# Variants of a minibinder against FliW

The target was the flagellar assembly factor FliW from Eubacteriales.

Target sequence: MNIYTKYFGNIKIDPRKIITFPKGIPAFEKSKQYVLLEIEENDNFQCLQSIENVEVAFFLIVPWNFFPDYELNIPQEDLKELKITKIEQVALYNIVSISENLQKMTANLLAPIVINQETLQGKQVILHQENYHTKHPLLFDEKKEEV

Starting binder sequence: SKAYIRFLIKEAKIILSLLRILKRIGVTKDQLDSIVDISANFAKKLPPKQARELREVIKGVKGKERPYEERLAIVLRMIKYFKRAIAELKAMLN

Predicted complex (target, then binder):
């Protein structure tokens, strides 16, 4: 199956890897079918591309590469909605915001993308943990120090 | 120490990952200046050879207006540098 993508041109994808977001993603509710695209063997970032709208694409991180202490409690109603009954079913990502100053890049730790890898259904889930917000600095440690 | 080399490899891989994103999305002047600043700060942590080579790759880059094709060429040179630097750092662990 061929699709147009925001950053990868026209590519061929396997339809069996399409991830369905039945409620879409907030602010992008019309886009319900997505594919995960790899960025040149980039272990830190992936691209979630809408199949329905070429302009809808999100850069994602696997949070523990940047936030090793990220601990989350996915609400029970979201687990039921995604039909998640065991941990092996869960793929988890966070949307990143890329800015003109890369030192100001942020990750949304409040609202992870949760995917059931077996059913290929996904949702942006809002956590109820007070220490997580929508704009956590991605590059906040030694990289900000001037010596 | 081998722990410090592993730290350098991790940080270099993060910078390489950002460069690969800039290659994909199209690099603006401000983004190029920003990744140059990140790289210059990283050079302070590297062994002398790798630090010297990184400073040469980014020399004169910050602050100049350029056509997009020139900005992309600089990103590609930086990608080539970081791929090589990571390999050299990994060899130091053996």
């Amino acid at each position: 199956m061929n699709i147009y993508t925001k950053y990868f041109g026209n590519i061929k994808i396997d339809p069996r890897k399409i991830i369905t977001f039945p409620k879409g993603i907030p602010a992008f509710e019309k886009s319900k079918q997505y594919v995960l695209l790899e960025i040149e063997e980039n272990d830190n970032f992936q691209c979630l591309q809408s199949i329905e709208n070429v302009e809808v694409a999100f850069f994602l991180i696997v949070p523990w590469n940047f936030f090793p202490d990220y601990e989350l409690n996915i609400p029970q109603e979201d687990l039921k909605e995604l039909k998640i009954t065991k941990i092996e079913q869960v793929a988890l990502y966070n949307i990143v915001s890329i800015s003109e100053n890369l030192q100001k890049m942020t990750a949304n730790l409040l609202a992870p993308i949760v995917i059931n890898q077996e059913t290929l259904q996904g949702k942006q889930v809002i956590l109820h943990q007070e220490n997580y917000h929508t704009k956590h600095p991605l590059l906040f440690d030694e990289k900000k120090e001037e010596v | 120490s081998k722990a410090y080399i592993r730290f350098l490899i991790k940080e270099a891989k993060i910078i390489l990952s950002l460069l690969r994103i800039l290659k994909r999305i199209g690099v603006t002047k401000d983004q190029l200046d920003s990744i140059v600043d990140i790289s210059a700060n990283f050079a302070k942590k590297l062994p002398p050879k790798q630090a010297r080579e990184l400073r040469e790759v980014i020399k004169g880059v910050k602050g100049k207006e350029r056509p997009y094709e020139e900005r992309l060429a600089i990103v590609l040179r930086m990608i080539k540098y970081f791929k090589r630097a990571i390999a050299e750092l990994k060899a130091m662990l053996n």

Every structure and effect reported here came from computational prediction, not measurement.

## 1. Glu11Arg

Glu11, in the binder's first helix, had no consistent contact with the target. With arginine there, the variant ranked better and became the incumbent. Arg11 lay against target Phe140. Its long side chain probably added contact area, and its positive charge may have suited the acidic stretch that follows Phe140.

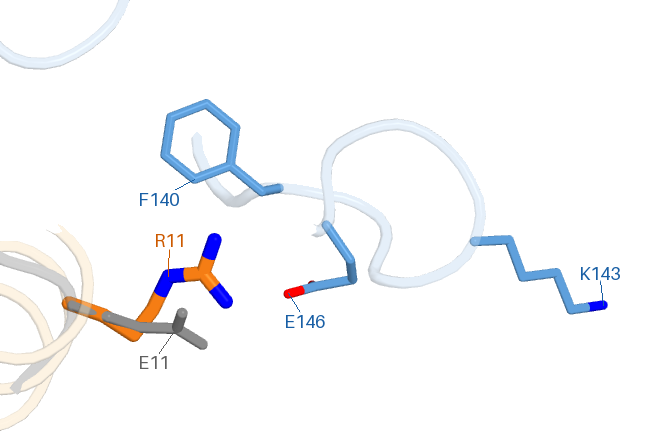
Glu11Arg, with the old side chain in gray, the new one in orange, and target Phe140, Lys143 and Glu146 in blue. The close-ups each come from a single predicted structure, whose polar contacts are dashed; a bond that most other predictions lack is treated as absent in the text.

## 2. Asp30Asn

In the binder's second helix, Asp30 rested against target Glu100, bringing like charges together. The change to asparagine left the ranking about level and was not kept. Asn30 still touched Glu100, now without the charge conflict, which suggested that the repulsion had cost little.

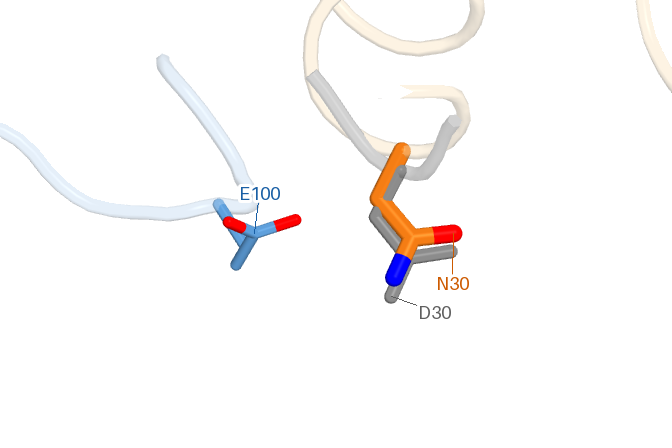
Asp30Asn beside target Glu100.

## 3. Ile14Leu

Binder Ile14, in the first helix, contacted target Phe66. Leucine made no appreciable difference to predicted binding, so the incumbent stayed. Leu14 reached target Leu139 and Phe140 as well as Phe66. Despite that wider reach, either aliphatic side chain seemed adequate for this hydrophobic patch.

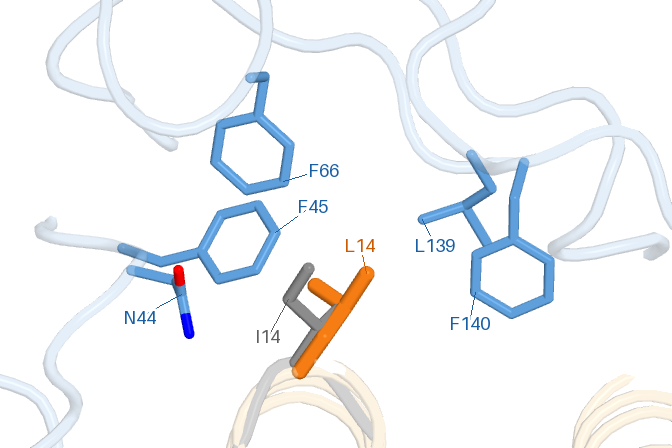
Ile14Leu among target Asn44, Phe45, Phe66, Leu139 and Phe140.

## 4. Gln31Phe

Gln31, in the binder's second helix, lay against target Glu100, and their backbones shared a hydrogen bond. The phenylalanine variant ranked alongside the incumbent and was set aside. Phe31 touched target Ile98, Glu100 and Leu102, and binder Ile38 also reached Leu102. However, the backbone bond disappeared, as did a hydrogen bond from binder Ser34 to target Asn101. Nonpolar gains and polar losses may have cancelled.

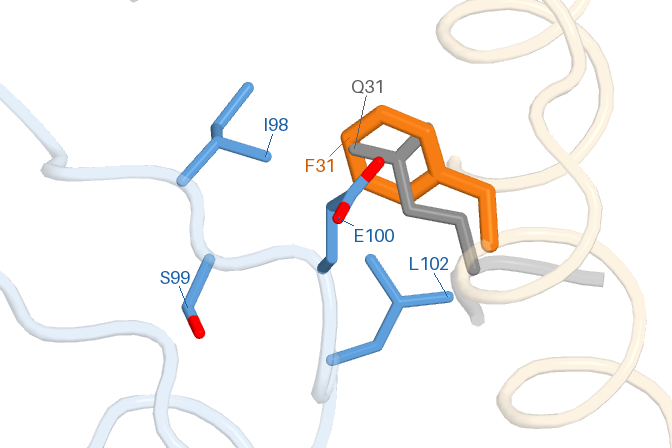
Gln31Phe with target Ile98, Ser99, Glu100 and Leu102.

## 5. Lys23Arg

From the first helix, binder Lys23 formed a salt bridge with target Glu40. Arginine ranked about the same, and lysine was retained. Arg23 preserved the bridge, while binder Arg24 gained one to the same glutamate. Either positive side chain appeared to serve at position 23.

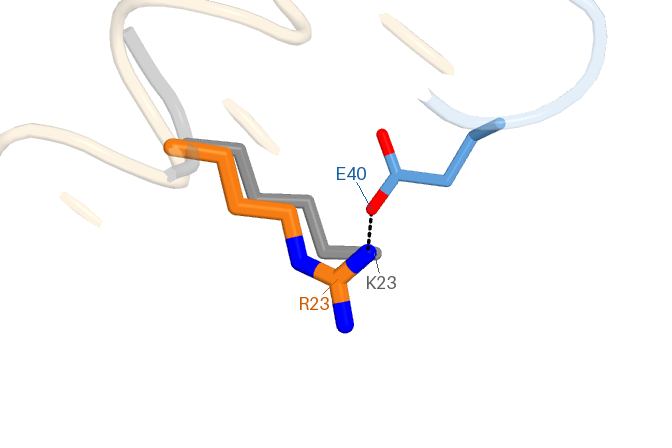
Lys23Arg next to target Glu40.

## 6. Arg24Glu

Binder Arg24, in the first helix, leaned on target Phe8. Reversing its charge was predicted to weaken binding, and the change was dropped. Glu24 still touched Phe8 but sat near target Glu40, and binder Arg20 lost its hydrogen bond to the backbone of target Glu41. Repulsion from this acidic loop was the likely cause. New salt bridges from binder Lys13 and Lys83 to target Asp43 and Glu41, respectively, did not make up the difference.

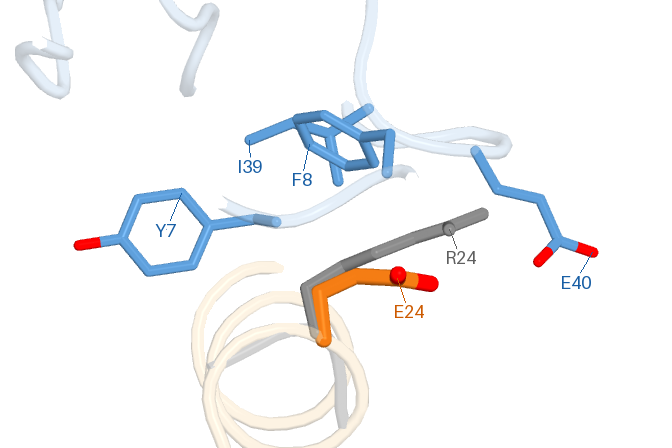
Arg24Glu with target Tyr7, Phe8, Ile39 and Glu40.

## 7. Ile25Phe

Near the end of the binder's first helix, Ile25 nestled against target Tyr7 and Phe59. Phenylalanine ranked worse, leaving the incumbent in place. The ring kept both contacts and added target Phe8 and Ile39, but binder Ile21 lost target Phe59, and binder Arg20 lost its packing and hydrogen bond with target Glu40. The extra bulk probably displaced its neighbors.

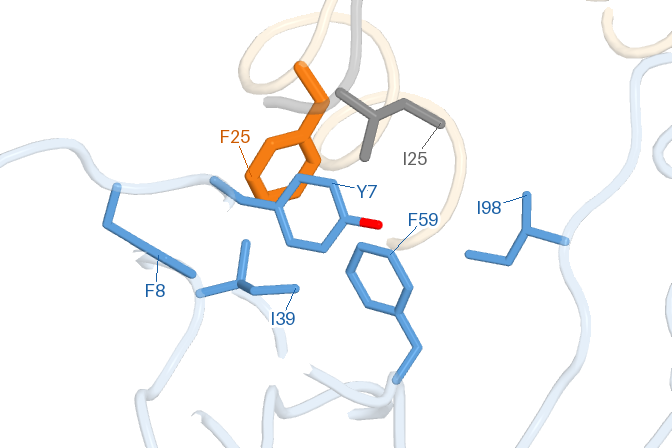
Ile25Phe among target Tyr7, Phe8, Ile39, Phe59 and Ile98.

## 8. Ile38Thr

Ile38, in the binder's second helix, sat against target Gln103. Predicted binding weakened with threonine, so isoleucine stayed. Thr38 replaced the packing with a hydrogen bond to Gln103, and binder Ile14 picked up target Phe140. A hydrogen bond that competes with water may have been poor compensation for the lost nonpolar surface.

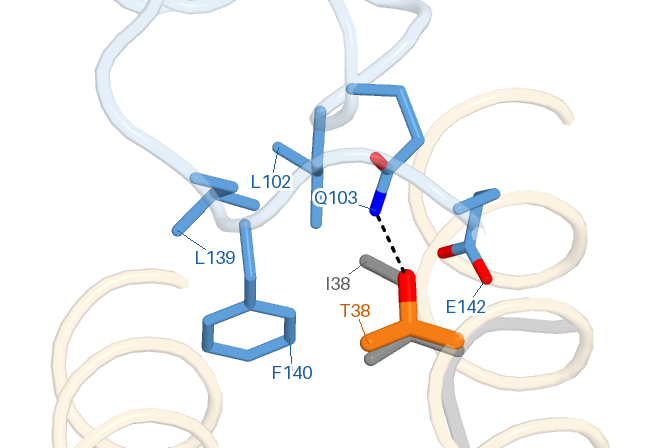
Ile38Thr with target Leu102, Gln103, Leu139, Phe140 and Glu142.

## 9. Arg20Tyr

Binder Arg20, in the first helix, lay along target Glu40 and hydrogen-bonded to the backbone of Glu40 and Glu41. Tyrosine was predicted to strengthen binding, and it joined Arg11 in a new incumbent. Tyr20 rested on both glutamates without those hydrogen bonds. Salt bridges appeared from binder Arg24, Lys45 and Lys83 to target Glu40, Glu145 and Glu41, respectively. The flat ring may have given the loop a firmer surface while leaving its charges free for other partners.

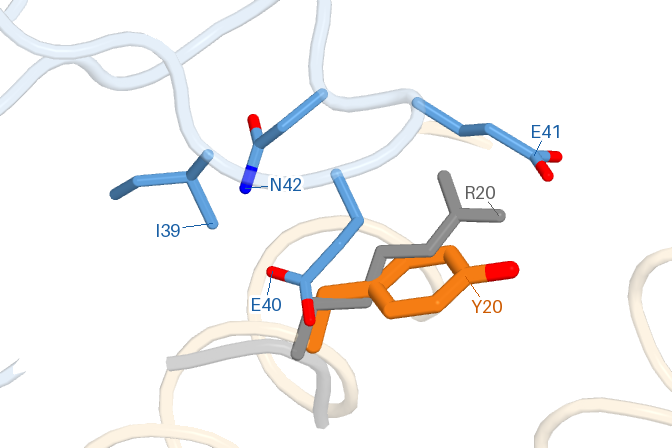
Arg20Tyr beside target Ile39, Glu40, Glu41 and Asn42.

## 10. Lys23Arg

With Tyr20 now a helical turn away, binder Lys23 still paired with target Glu40. Arginine had little effect on the ranking and was not adopted. Arg23 made the same salt bridge, while Tyr20 lost contact with target Glu41. As before, the two basic residues looked interchangeable here.

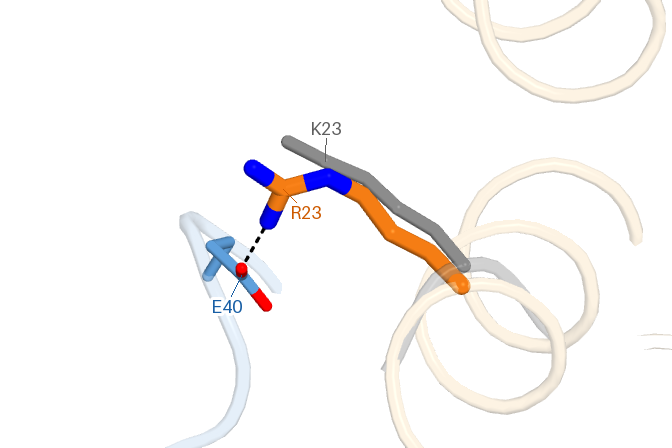
Lys23Arg and target Glu40.

## 11. Gln31Leu

Binder Gln31 still held target Glu100 through packing and a bond between backbones. Leucine left predicted binding essentially unchanged, and the incumbent stood. Leu31 touched target Glu100 and Leu102 but lacked that hydrogen bond. Binder Ile38 gained Leu102, while binder Ser34 no longer rested on target Asn101. As with phenylalanine, the exchange of contacts seemed roughly even.

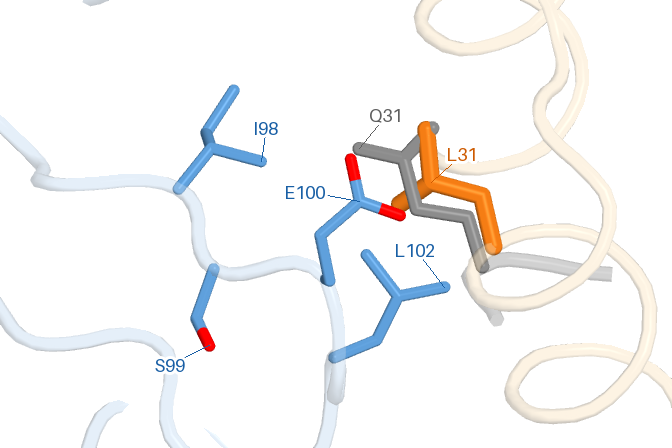
Gln31Leu with target Ile98, Ser99, Glu100 and Leu102.

## 12. Lys13Arg

Lys13, in the binder's first helix, only grazed target Asp43 and Asn44. The arginine variant roughly tied with the incumbent and was not carried forward. Arg13 formed a salt bridge with Asp43. Such a pair at the rim may have gained little over leaving both charges in water.

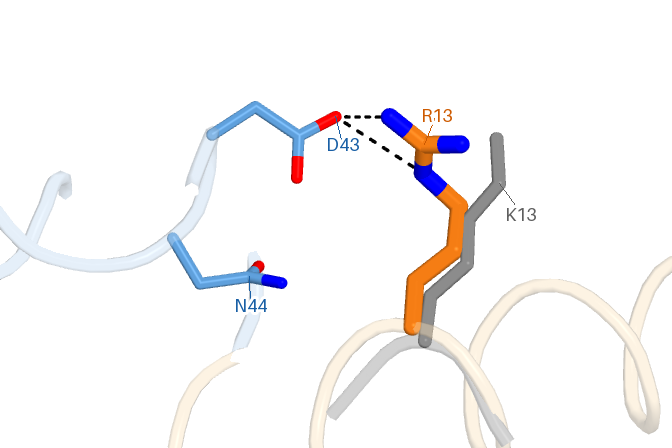
Lys13Arg near target Asp43 and Asn44.

## 13. Ser34Phe

In the second helix, binder Ser34 touched target Asn101 and Leu102, hydrogen-bonding to the former and to the backbone of the latter. The phenylalanine variant ranked far worse and was discarded. Phe34 contacted target Leu102, Gln103 and Leu139 but made neither bond. Among other shifts, binder Thr28 lost its packing against target Glu100, and binder Arg11 lost a salt bridge to target Glu142. The ring probably unseated a target loop that the small hydroxyl had held close.

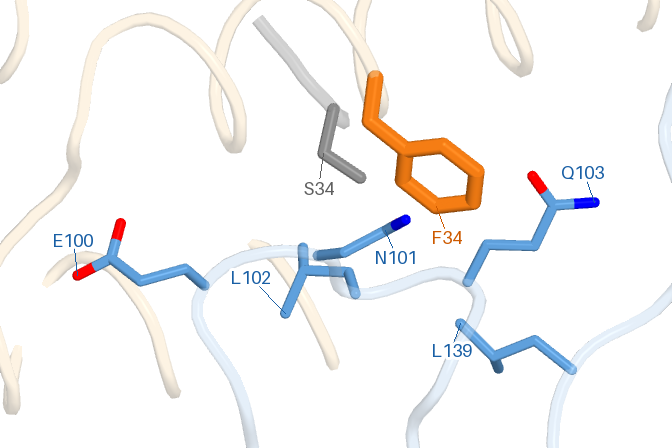
Ser34Phe among target Glu100, Asn101, Leu102, Gln103 and Leu139.

## 14. Asp30Glu

Binder Asp30 remained against the like-charged target Glu100. Lengthening it to glutamate hardly moved the ranking, so aspartate stayed. Glu30 kept both the contact and the charge conflict. Together with the asparagine variant, this pointed to a tolerant position.

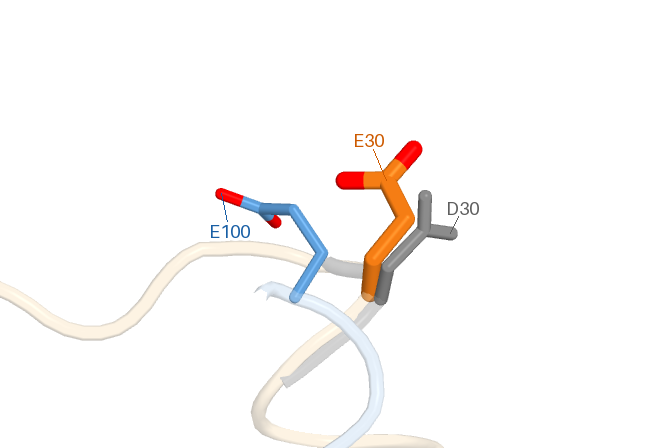
Asp30Glu beside target Glu100.

## 15. Ile25Phe

In the incumbent carrying Tyr20, binder Ile25 still met target Tyr7 and Phe59. Here phenylalanine was predicted to weaken binding greatly, and it was rejected. Phe25 again added target Phe8 and Ile39 while binder Ile21 lost Phe59, and this time binder Leu22 also lost target Leu102. New hydrogen bonds elsewhere did not compensate. Crowding remained the likely cause, although the contacts did not clearly explain the larger penalty.

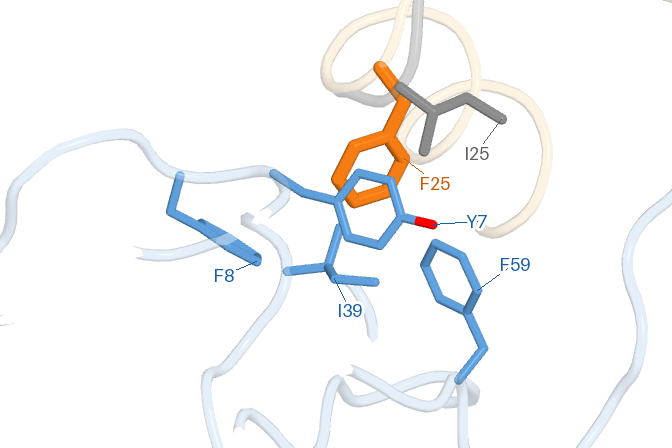
Ile25Phe with target Tyr7, Phe8, Ile39 and Phe59.

## 16. Ile21Val

Binder Ile21, in the first helix, pressed against target Phe45 and Phe59. The smaller valine ranked about equally and did not displace the incumbent. Val21 reached both rings, which probably explained the tolerance. Binder Tyr20 gained a hydrogen bond to target Glu41, while binder Arg24 and Lys45 lost their respective bridges to target Glu40 and Glu145.

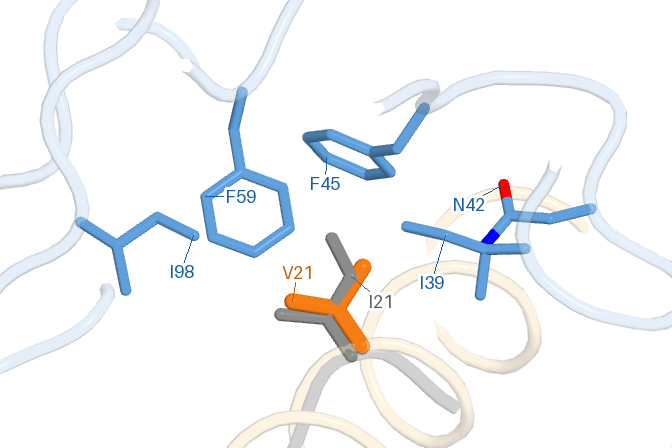
Ile21Val among target Ile39, Asn42, Phe45, Phe59 and Ile98.

## The final design and what the predictions favored

The best design carried Glu11Arg and Arg20Tyr. It ranked far better than the start, and its interface was predicted with confidence.

Final binder sequence: SKAYIRFLIKRAKIILSLLYILKRIGVTKDQLDSIVDISANFAKKLPPKQARELREVIKGVKGKERPYEERLAIVLRMIKYFKRAIAELKAMLN

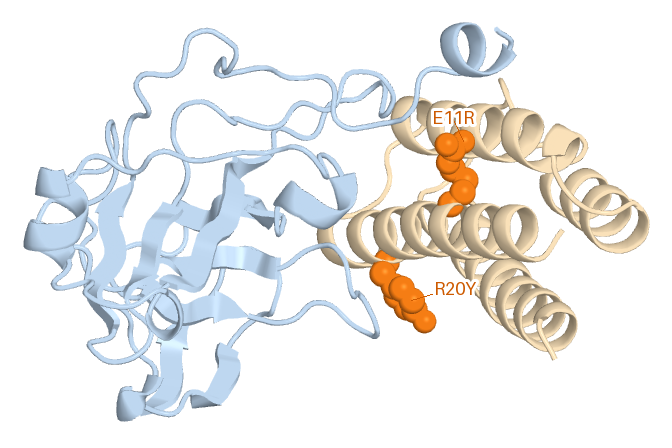
The final complex, with the target in pale blue, the binder in pale orange, and the Glu11Arg and Arg20Tyr side chains as orange spheres.

The predictions favored an aliphatic binder face, with Ile14, Leu18, Ile21, Leu22, Ile25 and Ile35 covering target Tyr7, Phe45, Phe59, Phe66, Leu102, Met105 and Leu139. Binder Ser17 hydrogen-bonded to target Asn42 and Asn44. Positions 17, 18, 22 and 35 were never varied, so their roles rested on modelled contacts alone.

Around that face, the preferred binder residues were arginine at 11, against target Phe140 and ultimately paired with Glu142 and Glu145; tyrosine at 20, on target Glu40 and Glu41; and basic residues at 23 and 24, near Glu40. In the second helix, the predictions favored a small hydrogen-bonding serine at 34 and a nonpolar isoleucine at 38, facing target Asn101 to Gln103.

They argued against aromatic bulk at binder positions 25 and 34, negative charge at 24, and a smaller polar residue at 38. Positions 13, 14, 21, 23, 30 and 31 accepted the changes tried without benefit. Extra contacts at one residue were a poor guide unless the surrounding interface was also checked for losses.